# A nanobody against an archaeal TFIIB cyclin-like domain

The target is the transcription factor TFIIB cyclin-like domain-containing protein from a Nitrosopumilales archaeon.

Target sequence: MVIELDIRIPTVDPIKCIARIANQINLNQKIKQKAIKIMNAAIKSALSAGKSPMGLAASTLYLSCLINGCNNMGQTVFAQTAGVTEVTIRNICKNLRNHLDLS

Starting nanobody, numbered sequentially along the chain: QVQLVESGGGLVQAGGSLTLSCVASGRSFSIYSMGWFRQAPGKEREFVAAISHNGGSTNYADSVKGRFTISRDDAKNTVYLQMNSLKPEETAVYYCAAGLGDTIGPPRDEYDYWGQGTQVTVSS

Co-folded model of the target and the binder:
């Protein structure tokens, strides 16, 4: 007998990925809210296309931490939590910085 | 997005001191790490020093530890390299570089923005 598995690749919402990562490493609400603002700006500017949702989420949270001053939160923490590389985070952050005003 | 302009290079006698400056234009200087690299004629560009975005961490090439000091002034969007006890082999073009946040390692491909360089010549 063959058991048929309903294997579907889910559509992953980058905003929900932000919440997942932030909860895993216990980031405060101010950090999460700024990351969501950066993510929304990235989506509006079509900078999210072709990028890993977890990579985008990690990168927006890392940028938010740089802007708001998260102690002890370097690239490695976000990369490991999100299951991506530091190179992925740096490349996404470079793209966002080049095209968005991240005040 | 960020433009970097070095200054302070010139001719100095061996044993002397020199301070390099690098002024960043553009927004969000406070999220960038800053570094100095140097390139002597016929050699590859080599790491000298770097400082994290908040100034909390520094990294120095072994050849310059104890003699060179990197610092930053965020109010002036400027990074400095104080070079003391200069040696003739430190004659090179010195380049300012900017990376992201906590990037202070030696690999130059981790730095995204680069200045045009300033010549330092150390004479005997």
């Amino acid at each position: 007998m063959v058991i048929e598995l309903d294997i579907r690749i889910p559509t992953v919402d980058p905003i929900k990925c932000i919440a997942r990562i932030a909860n895993q490493i216990n980031l405060n609400q101010k950090i999460k809210q700024k990351a969501i603002k950066i993510m929304n700006a990235a989506i509006k500017s079509a900078l999210s296309a072709g990028k890993s949702p977890m990579g985008l989420a990690a990168s927006t949270l890392y940028l938010s931490c740089l802007i708001n001053g998260c102690n002890n939160m370097g690239q490695t923490v976000f990369a490991q939590t999100a299951g991506v590389t530091e190179v992925t985070i740096r490349n996404i952050c470079k793209n966002l910085r080049n095209h968005l005003d991240l005040s | 997005q960020v433009q970097l302009v070095e200054s302070g290079g010139g001719l100095v006698q061996a044993g002397g001191s020199l301070t390099l400056s690098c002024v960043a234009s553009g927004r969000s200087f406070s999220i960038y790490s800053m570094g100095w690299f140097r390139q002597a004629p016929g050699k590859e560009r080599e790491f000298v020093a770097a400082i994290s975005h908040n100034g909390g961490s520094t990294n120095y090439a072994d050849s310059v530890k104890g003699r060179f000091t990197i610092s930053r002034d965020d109010a002036k969007n400027t990074v400095y390299l104080q070079m003391n006890s200069l040696k003739p082999e430190e004659t090179a073009v010195y380049y300012c570089a900017a990376g992201l946040g906590d990037t202070i390692g030696p690999p130059r491909d981790e730095y995204d923005y680069w200045g045009q360089g300033t010549q330092v010549t150390v004479s005997s």

All structures and changes in binding here are computational predictions, with no measurement to confirm them.

## The aspartates of CDR3

Problem: What does p.Asp102Val, in the binder's CDR3, do to the starting design?

Solution: It is predicted to weaken binding severely. Asp102 lies against target Gly74 and hydrogen-bonds to target Tyr62 and Gln75, including the Gln75 backbone. Valine's side chain cannot form hydrogen bonds, a likely cause, although the mutant yields no reliable model of the complex. The starting design remains the incumbent, the best so far.

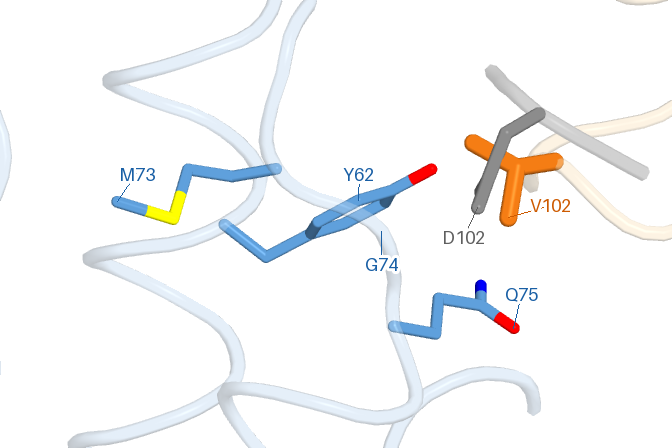
p.Asp102Val near target Tyr62, Met73, Gly74 and Gln75, with the old side chain gray, the new one orange and target residues blue. In every panel, a dashed line is a polar contact in that particular model; the text follows the consensus of the predictions, so the two can differ.

Problem: Can an amide replace the other CDR3 aspartate, through p.Asp112Asn?

Solution: Predicted binding falls sharply, and the incumbent stays. Asp112 rests against target Lys94 and forms a salt bridge with target Arg97. The mutant cannot be placed with confidence, but since asparagine keeps the shape and removes the charge, the charge probably matters beside these basic residues.

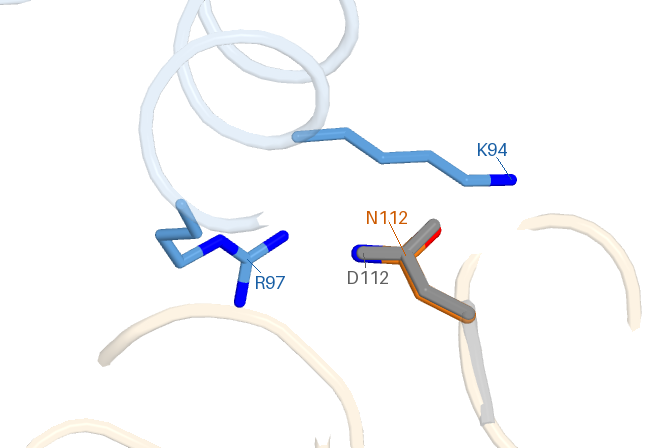
p.Asp112Asn laid onto the earlier design's pose, with target Lys94 and Arg97.

## Around target Leu66

Problem: How does p.His53Met, in CDR2, fare?

Solution: The mutant is predicted to bind far more weakly and is dropped. His53 sits against target Leu66. Methionine is hydrophobic enough for that neighbor, but its flexible chain may be a poor substitute for a flat, rigid ring. No trustworthy pose emerges to check this.

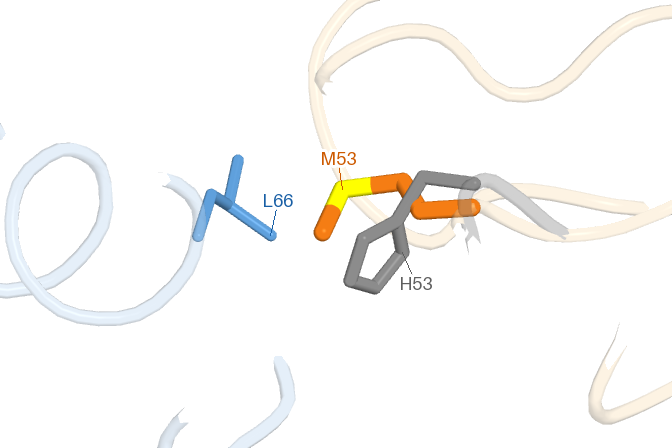
p.His53Met laid onto the earlier design's pose, with target Leu66.

Problem: What happens when p.Ile31Trp puts a large ring into CDR1?

Solution: A large loss of binding is predicted, so Ile31 stays. It touches target Leu66 and Arg97, both on helices. The bulky indole may not fit between them, though the mutant's placement is too uncertain to show a clash.

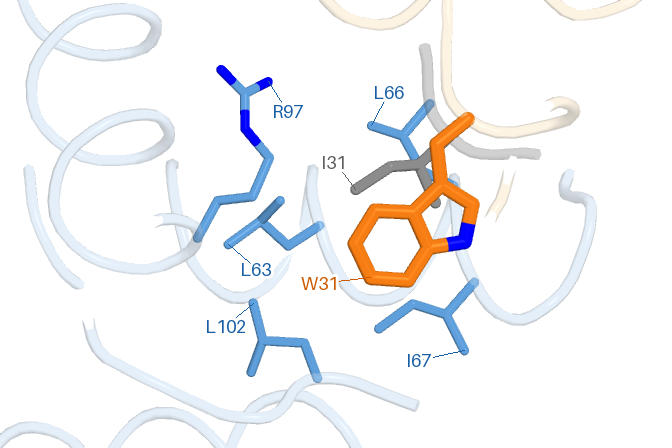
p.Ile31Trp near target Leu63, Leu66, Ile67, Arg97 and Leu102.

Problem: And what of an aromatic residue in CDR3, with p.Leu100Tyr?

Solution: This is also predicted to weaken binding greatly, and it is discarded. Binder Leu100 nestles among target Tyr62, Leu66, Cys93 and Arg97, while its backbone hydrogen-bonds to target Gln75. The mutant has no dependable pose. Plausibly, this site suits a compact aliphatic group better than a long ring tipped with a hydroxyl.

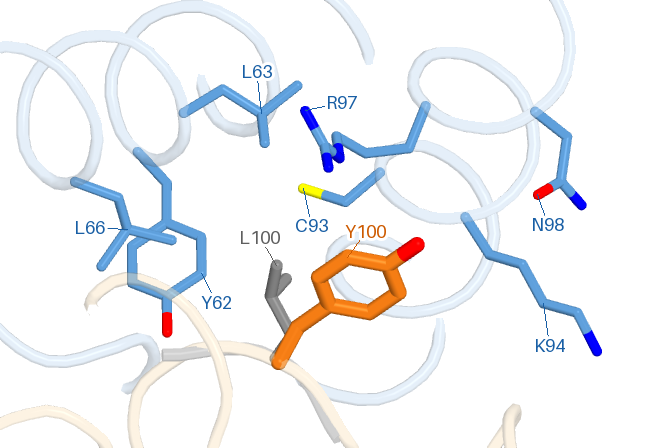
p.Leu100Tyr among target Tyr62, Leu66, Cys93, Lys94 and Arg97.

## CDR3 along target Gln75, Arg90 and Arg97

Problem: What is the effect of adding a positive charge with p.Thr103Arg?

Solution: Binding is predicted to be much weaker, leaving the incumbent in place. Thr103 hydrogen-bonds to target Gln75. Arginine does too, and adds a salt bridge to target Glu86, but it brings its charge close to target Arg90. Binder Leu100 and Asp102 each lose a hydrogen bond to Gln75, and binder Glu110 loses touch with Arg90. Repulsion and the disturbed network seem to outweigh the gains, which also include binder Leu100 reaching target Leu63 and binder Asp112 pairing with target Lys94.

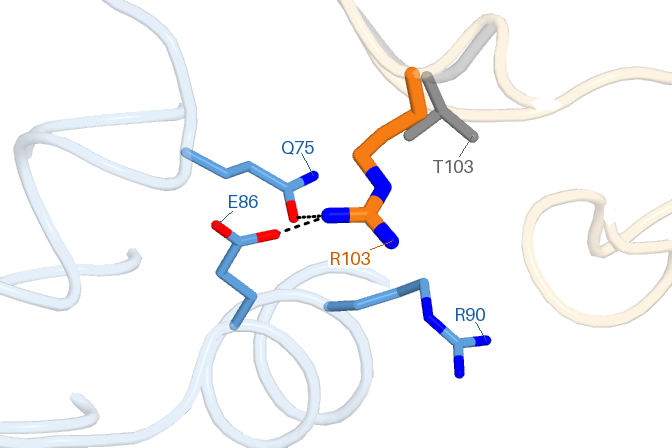
p.Thr103Arg with target Gln75, Glu86 and Arg90.

Problem: What follows from removing a side chain with p.Asp102Gly?

Solution: The prediction is a steep drop in binding, and the mutant is set aside without a credible pose. Glycine cannot be too bulky, so together with the valine result it points to the missing carboxylate, and its bonds around target Tyr62 and Gln75, as the likely cause.

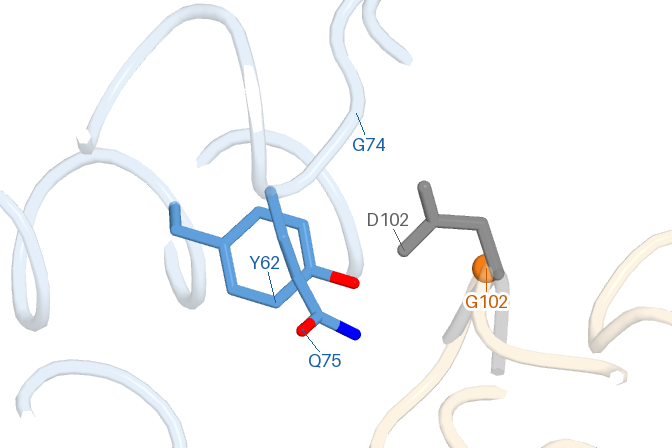
p.Asp102Gly laid onto the earlier design's pose, with target Tyr62, Gly74 and Gln75.

Problem: How does the same substitution play out in p.Asp112Gly?

Solution: It too is predicted to weaken binding drastically, and Asp112 is retained. Glycine offers neither contact with target Lys94 nor a charge for target Arg97. The complex is again unresolved, but the loss of negative charge is common to both mutations here.

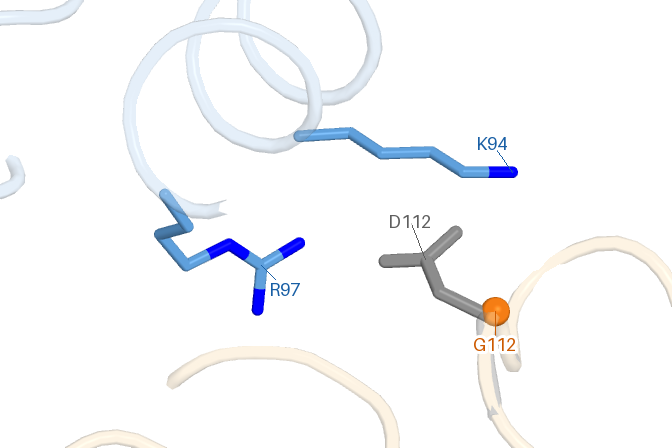
p.Asp112Gly laid onto the earlier design's pose, with target Lys94 and Arg97.

Problem: What does exchanging a CDR3 acid for a ring, p.Glu110Trp, do?

Solution: Predicted binding is essentially unchanged, so the incumbent holds. Glu110 leans on target Arg90, and tryptophan does the same. Elsewhere, binder Asp112 gains a salt bridge to target Lys94 and binder Ile31 loses contact with target Arg97. The charge at position 110 appears dispensable, perhaps because an aromatic face is also a reasonable partner for arginine.

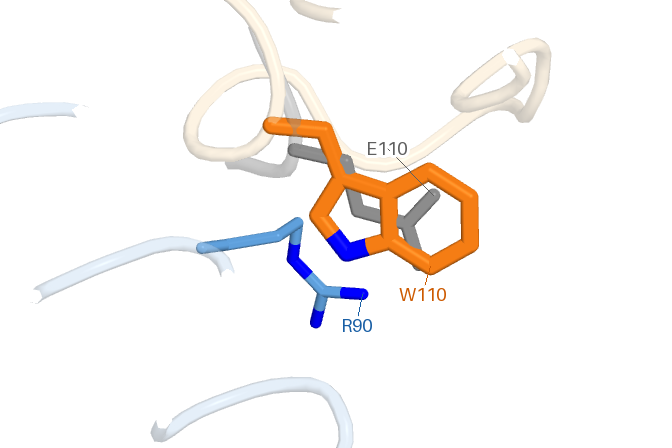
p.Glu110Trp beside target Arg90.

## CDR1 and target Arg97

Problem: How does p.Ser28Asn affect the interface?

Solution: It is predicted to leave binding about where it was and is not adopted. Ser28 has no consistent contact with the target, and asparagine only grazes the target's terminal Ser103. Salt bridges appear from binder Glu110 to target Arg90 and from binder Asp112 to target Lys94, without evident benefit. Position 28 looks peripheral in this design.

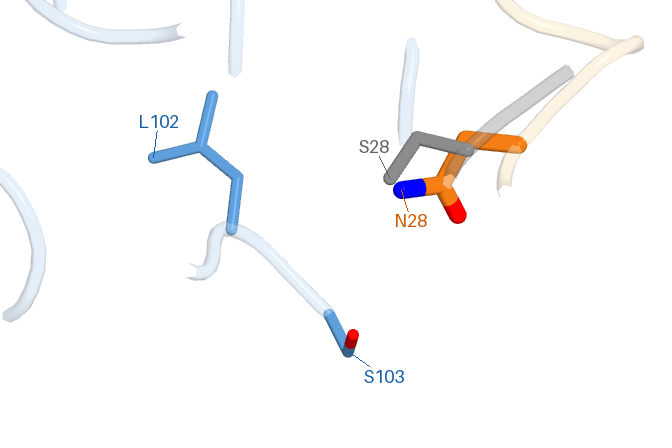
p.Ser28Asn near target Leu102 and Ser103.

Problem: What comes of trimming one carbon with p.Ile31Val?

Solution: The mutation is predicted to weaken binding, though less than tryptophan, and isoleucine stays. Valine keeps the contact with target Leu66 and meets target Ile67, but no longer reaches target Arg97. Binder Asp112 again pairs with target Lys94. Isoleucine may be just the size to span Leu66 and Arg97.

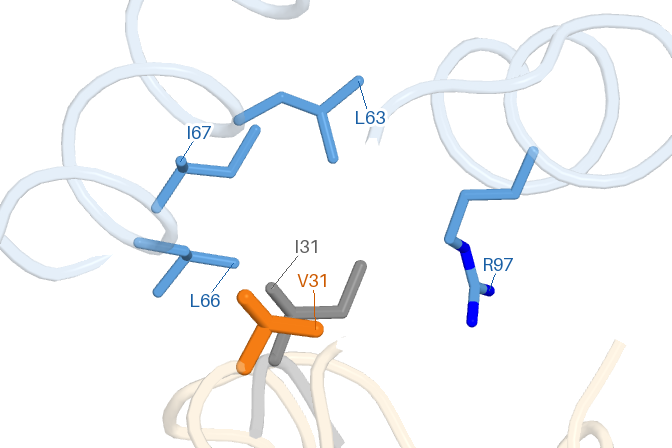
p.Ile31Val with target Leu63, Leu66, Ile67 and Arg97.

Problem: What happens when p.Tyr32Asn replaces a ring with a small amide?

Solution: This is predicted to strengthen binding, and the mutant becomes the incumbent. Tyr32 simply lies against target Arg97, whereas Asn32 hydrogen-bonds to it. An amide oxygen is a good acceptor for a guanidinium group, and that directed interaction probably serves better here than the ring's bulk.

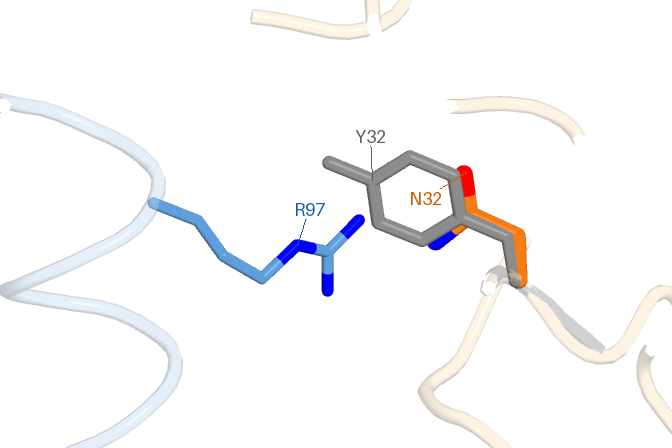
p.Tyr32Asn beside target Arg97.

Problem: With Asn32 in place, how does p.Ile31Arg compare?

Solution: Far weaker binding is predicted, and the incumbent is kept. Ile31 now touches target Leu66, Ile67 and Arg97. Arginine would bring a long, positive side chain to a greasy patch beside another positive charge. That mismatch is an inference, since the model settles on no clear arrangement.

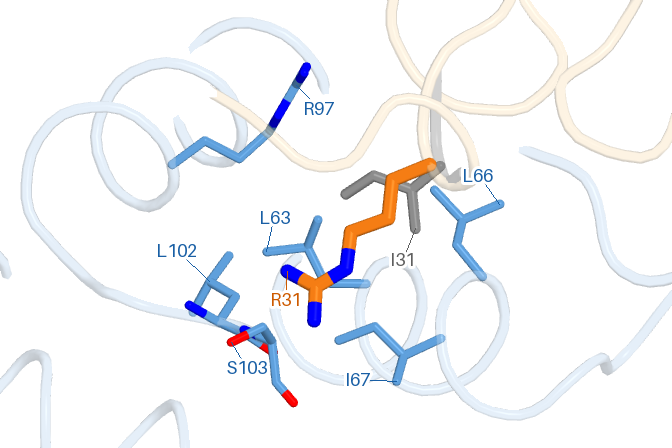
p.Ile31Arg laid onto the earlier design's pose, with target Leu63, Leu66, Ile67 and Arg97.

## The Tyr62 and Gln75 site

Problem: What does p.Asp102Ile do to the incumbent?

Solution: It is predicted to cut binding heavily and is rejected. Isoleucine makes no lasting target contact, giving up aspartate's interactions with Tyr62, Gly74 and Gln75. Binder Thr103 also loses its hydrogen bond to Gln75, which suggests that Asp102 positions its neighbor. A new contact between binder Arg27 and target Asp101 does not compensate.

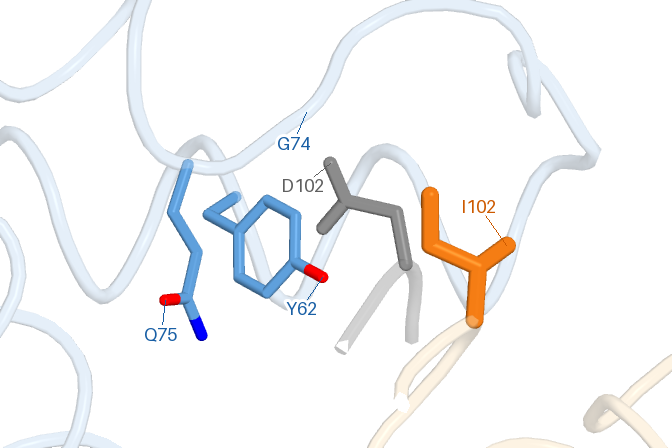
p.Asp102Ile near target Tyr62, Gly74 and Gln75.

Problem: How does a more rigid residue fare there, in p.Asp102Pro?

Solution: Once more the predicted loss is large, and Asp102 stays. Proline only brushes target Tyr62, and it has neither a carboxylate nor a backbone NH. As with isoleucine, binder Thr103 lets go of target Gln75 while binder Arg27 meets target Asp101. All the replacements tried here lack a polar side chain, the simplest explanation for their shared outcome.

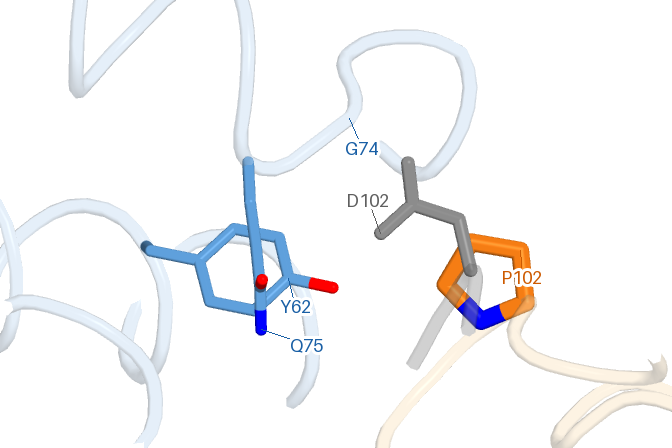
p.Asp102Pro near target Tyr62, Gly74 and Gln75.

## CDR2 and CDR3 at target Leu66

Problem: What results from enlarging the CDR2 ring with p.His53Trp?

Solution: Binding is predicted to strengthen, making this mutant, which also carries Asn32, the incumbent. Tryptophan lies on target Leu66 as histidine does, and contacts appear from binder Arg27 to target Asp101 and from binder Ser28 to target Arg97. A broader ring probably covers the leucine better. The methionine result suggests that hydrophobicity alone is not enough.

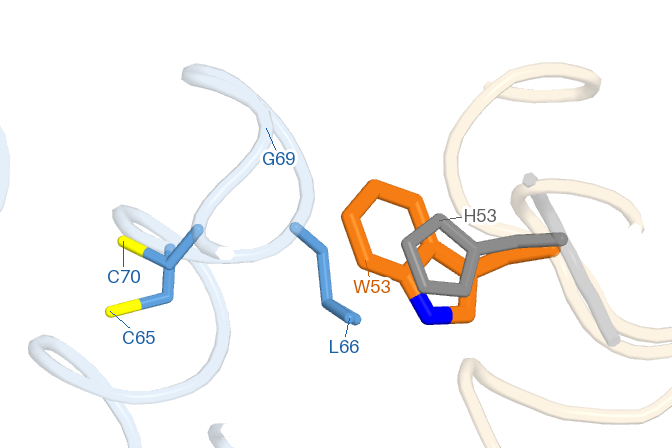
p.His53Trp with target Cys65, Leu66, Gly69 and Cys70.

Problem: What is the effect of moving a methyl branch with p.Leu100Ile?

Solution: The change is predicted to strengthen binding and joins Asn32 and Trp53 in the incumbent. Beforehand, binder Leu100 touches target Tyr62, Leu66 and Cys93. Isoleucine keeps Leu66 and trades the others for target Arg90, Lys94 and Arg97. Its shape may fit better along the hydrocarbon stems of these basic residues, without tyrosine's bulk.

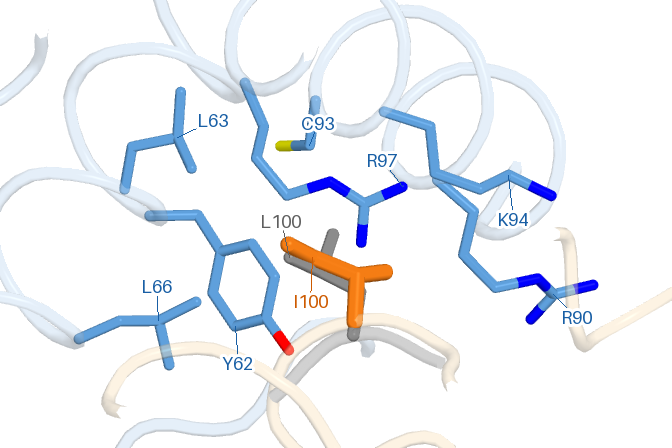
p.Leu100Ile among target Tyr62, Leu66, Arg90, Cys93, Lys94 and Arg97.

Problem: How does p.Trp53Phe compare with this incumbent?

Solution: Predicted binding stays about level, so Trp53 is retained. In the incumbent, Trp53 both covers target Leu66 and hydrogen-bonds to its backbone. Phenylalanine keeps the packing without the bond, suggesting that the hydrophobic aromatic face supplies most of the benefit.

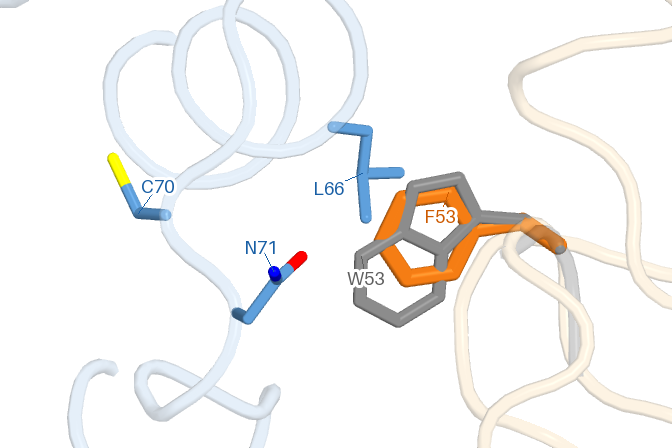
p.Trp53Phe with target Leu66, Cys70 and Asn71.

## The complete interface

The best design carries p.Tyr32Asn/p.His53Trp/p.Leu100Ile. It is predicted to bind far more strongly than the starting nanobody, and its interface is modelled with confidence.

Final sequence: QVQLVESGGGLVQAGGSLTLSCVASGRSFSINSMGWFRQAPGKEREFVAAISWNGGSTNYADSVKGRFTISRDDAKNTVYLQMNSLKPEETAVYYCAAGIGDTIGPPRDEYDYWGQGTQVTVSS

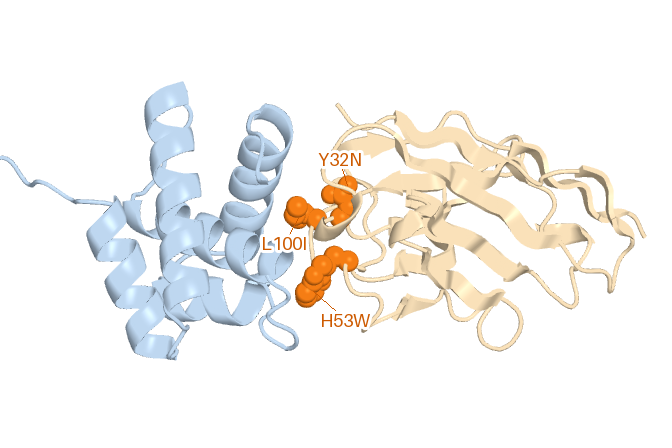
The whole final complex, with the target pale blue, the binder pale orange and side chains that differ from the start as orange spheres.

## What this target wants from a binder

The predictions favor hydrophobic side chains of well-matched shape around target Leu66: isoleucine at binder positions 31 and 100, and tryptophan or phenylalanine at 53. They disfavor valine, tryptophan or arginine at 31, tyrosine at 100 and methionine at 53.

They also favor precise polar partners on either side. Binder Asp102 anchors the hydrogen bonds to target Tyr62 and Gln75, supported by Thr103. Target Arg97 is best served by a negative charge from binder Asp112 and a hydrogen bond from binder Asn32. Binder positions 28 and 110 appear more tolerant, although each was tested with only one substitution.

Above all, the predictions favor keeping both CDR3 aspartates and avoiding new positive charges near target Arg90 and Arg97, even when a salt bridge comes with them.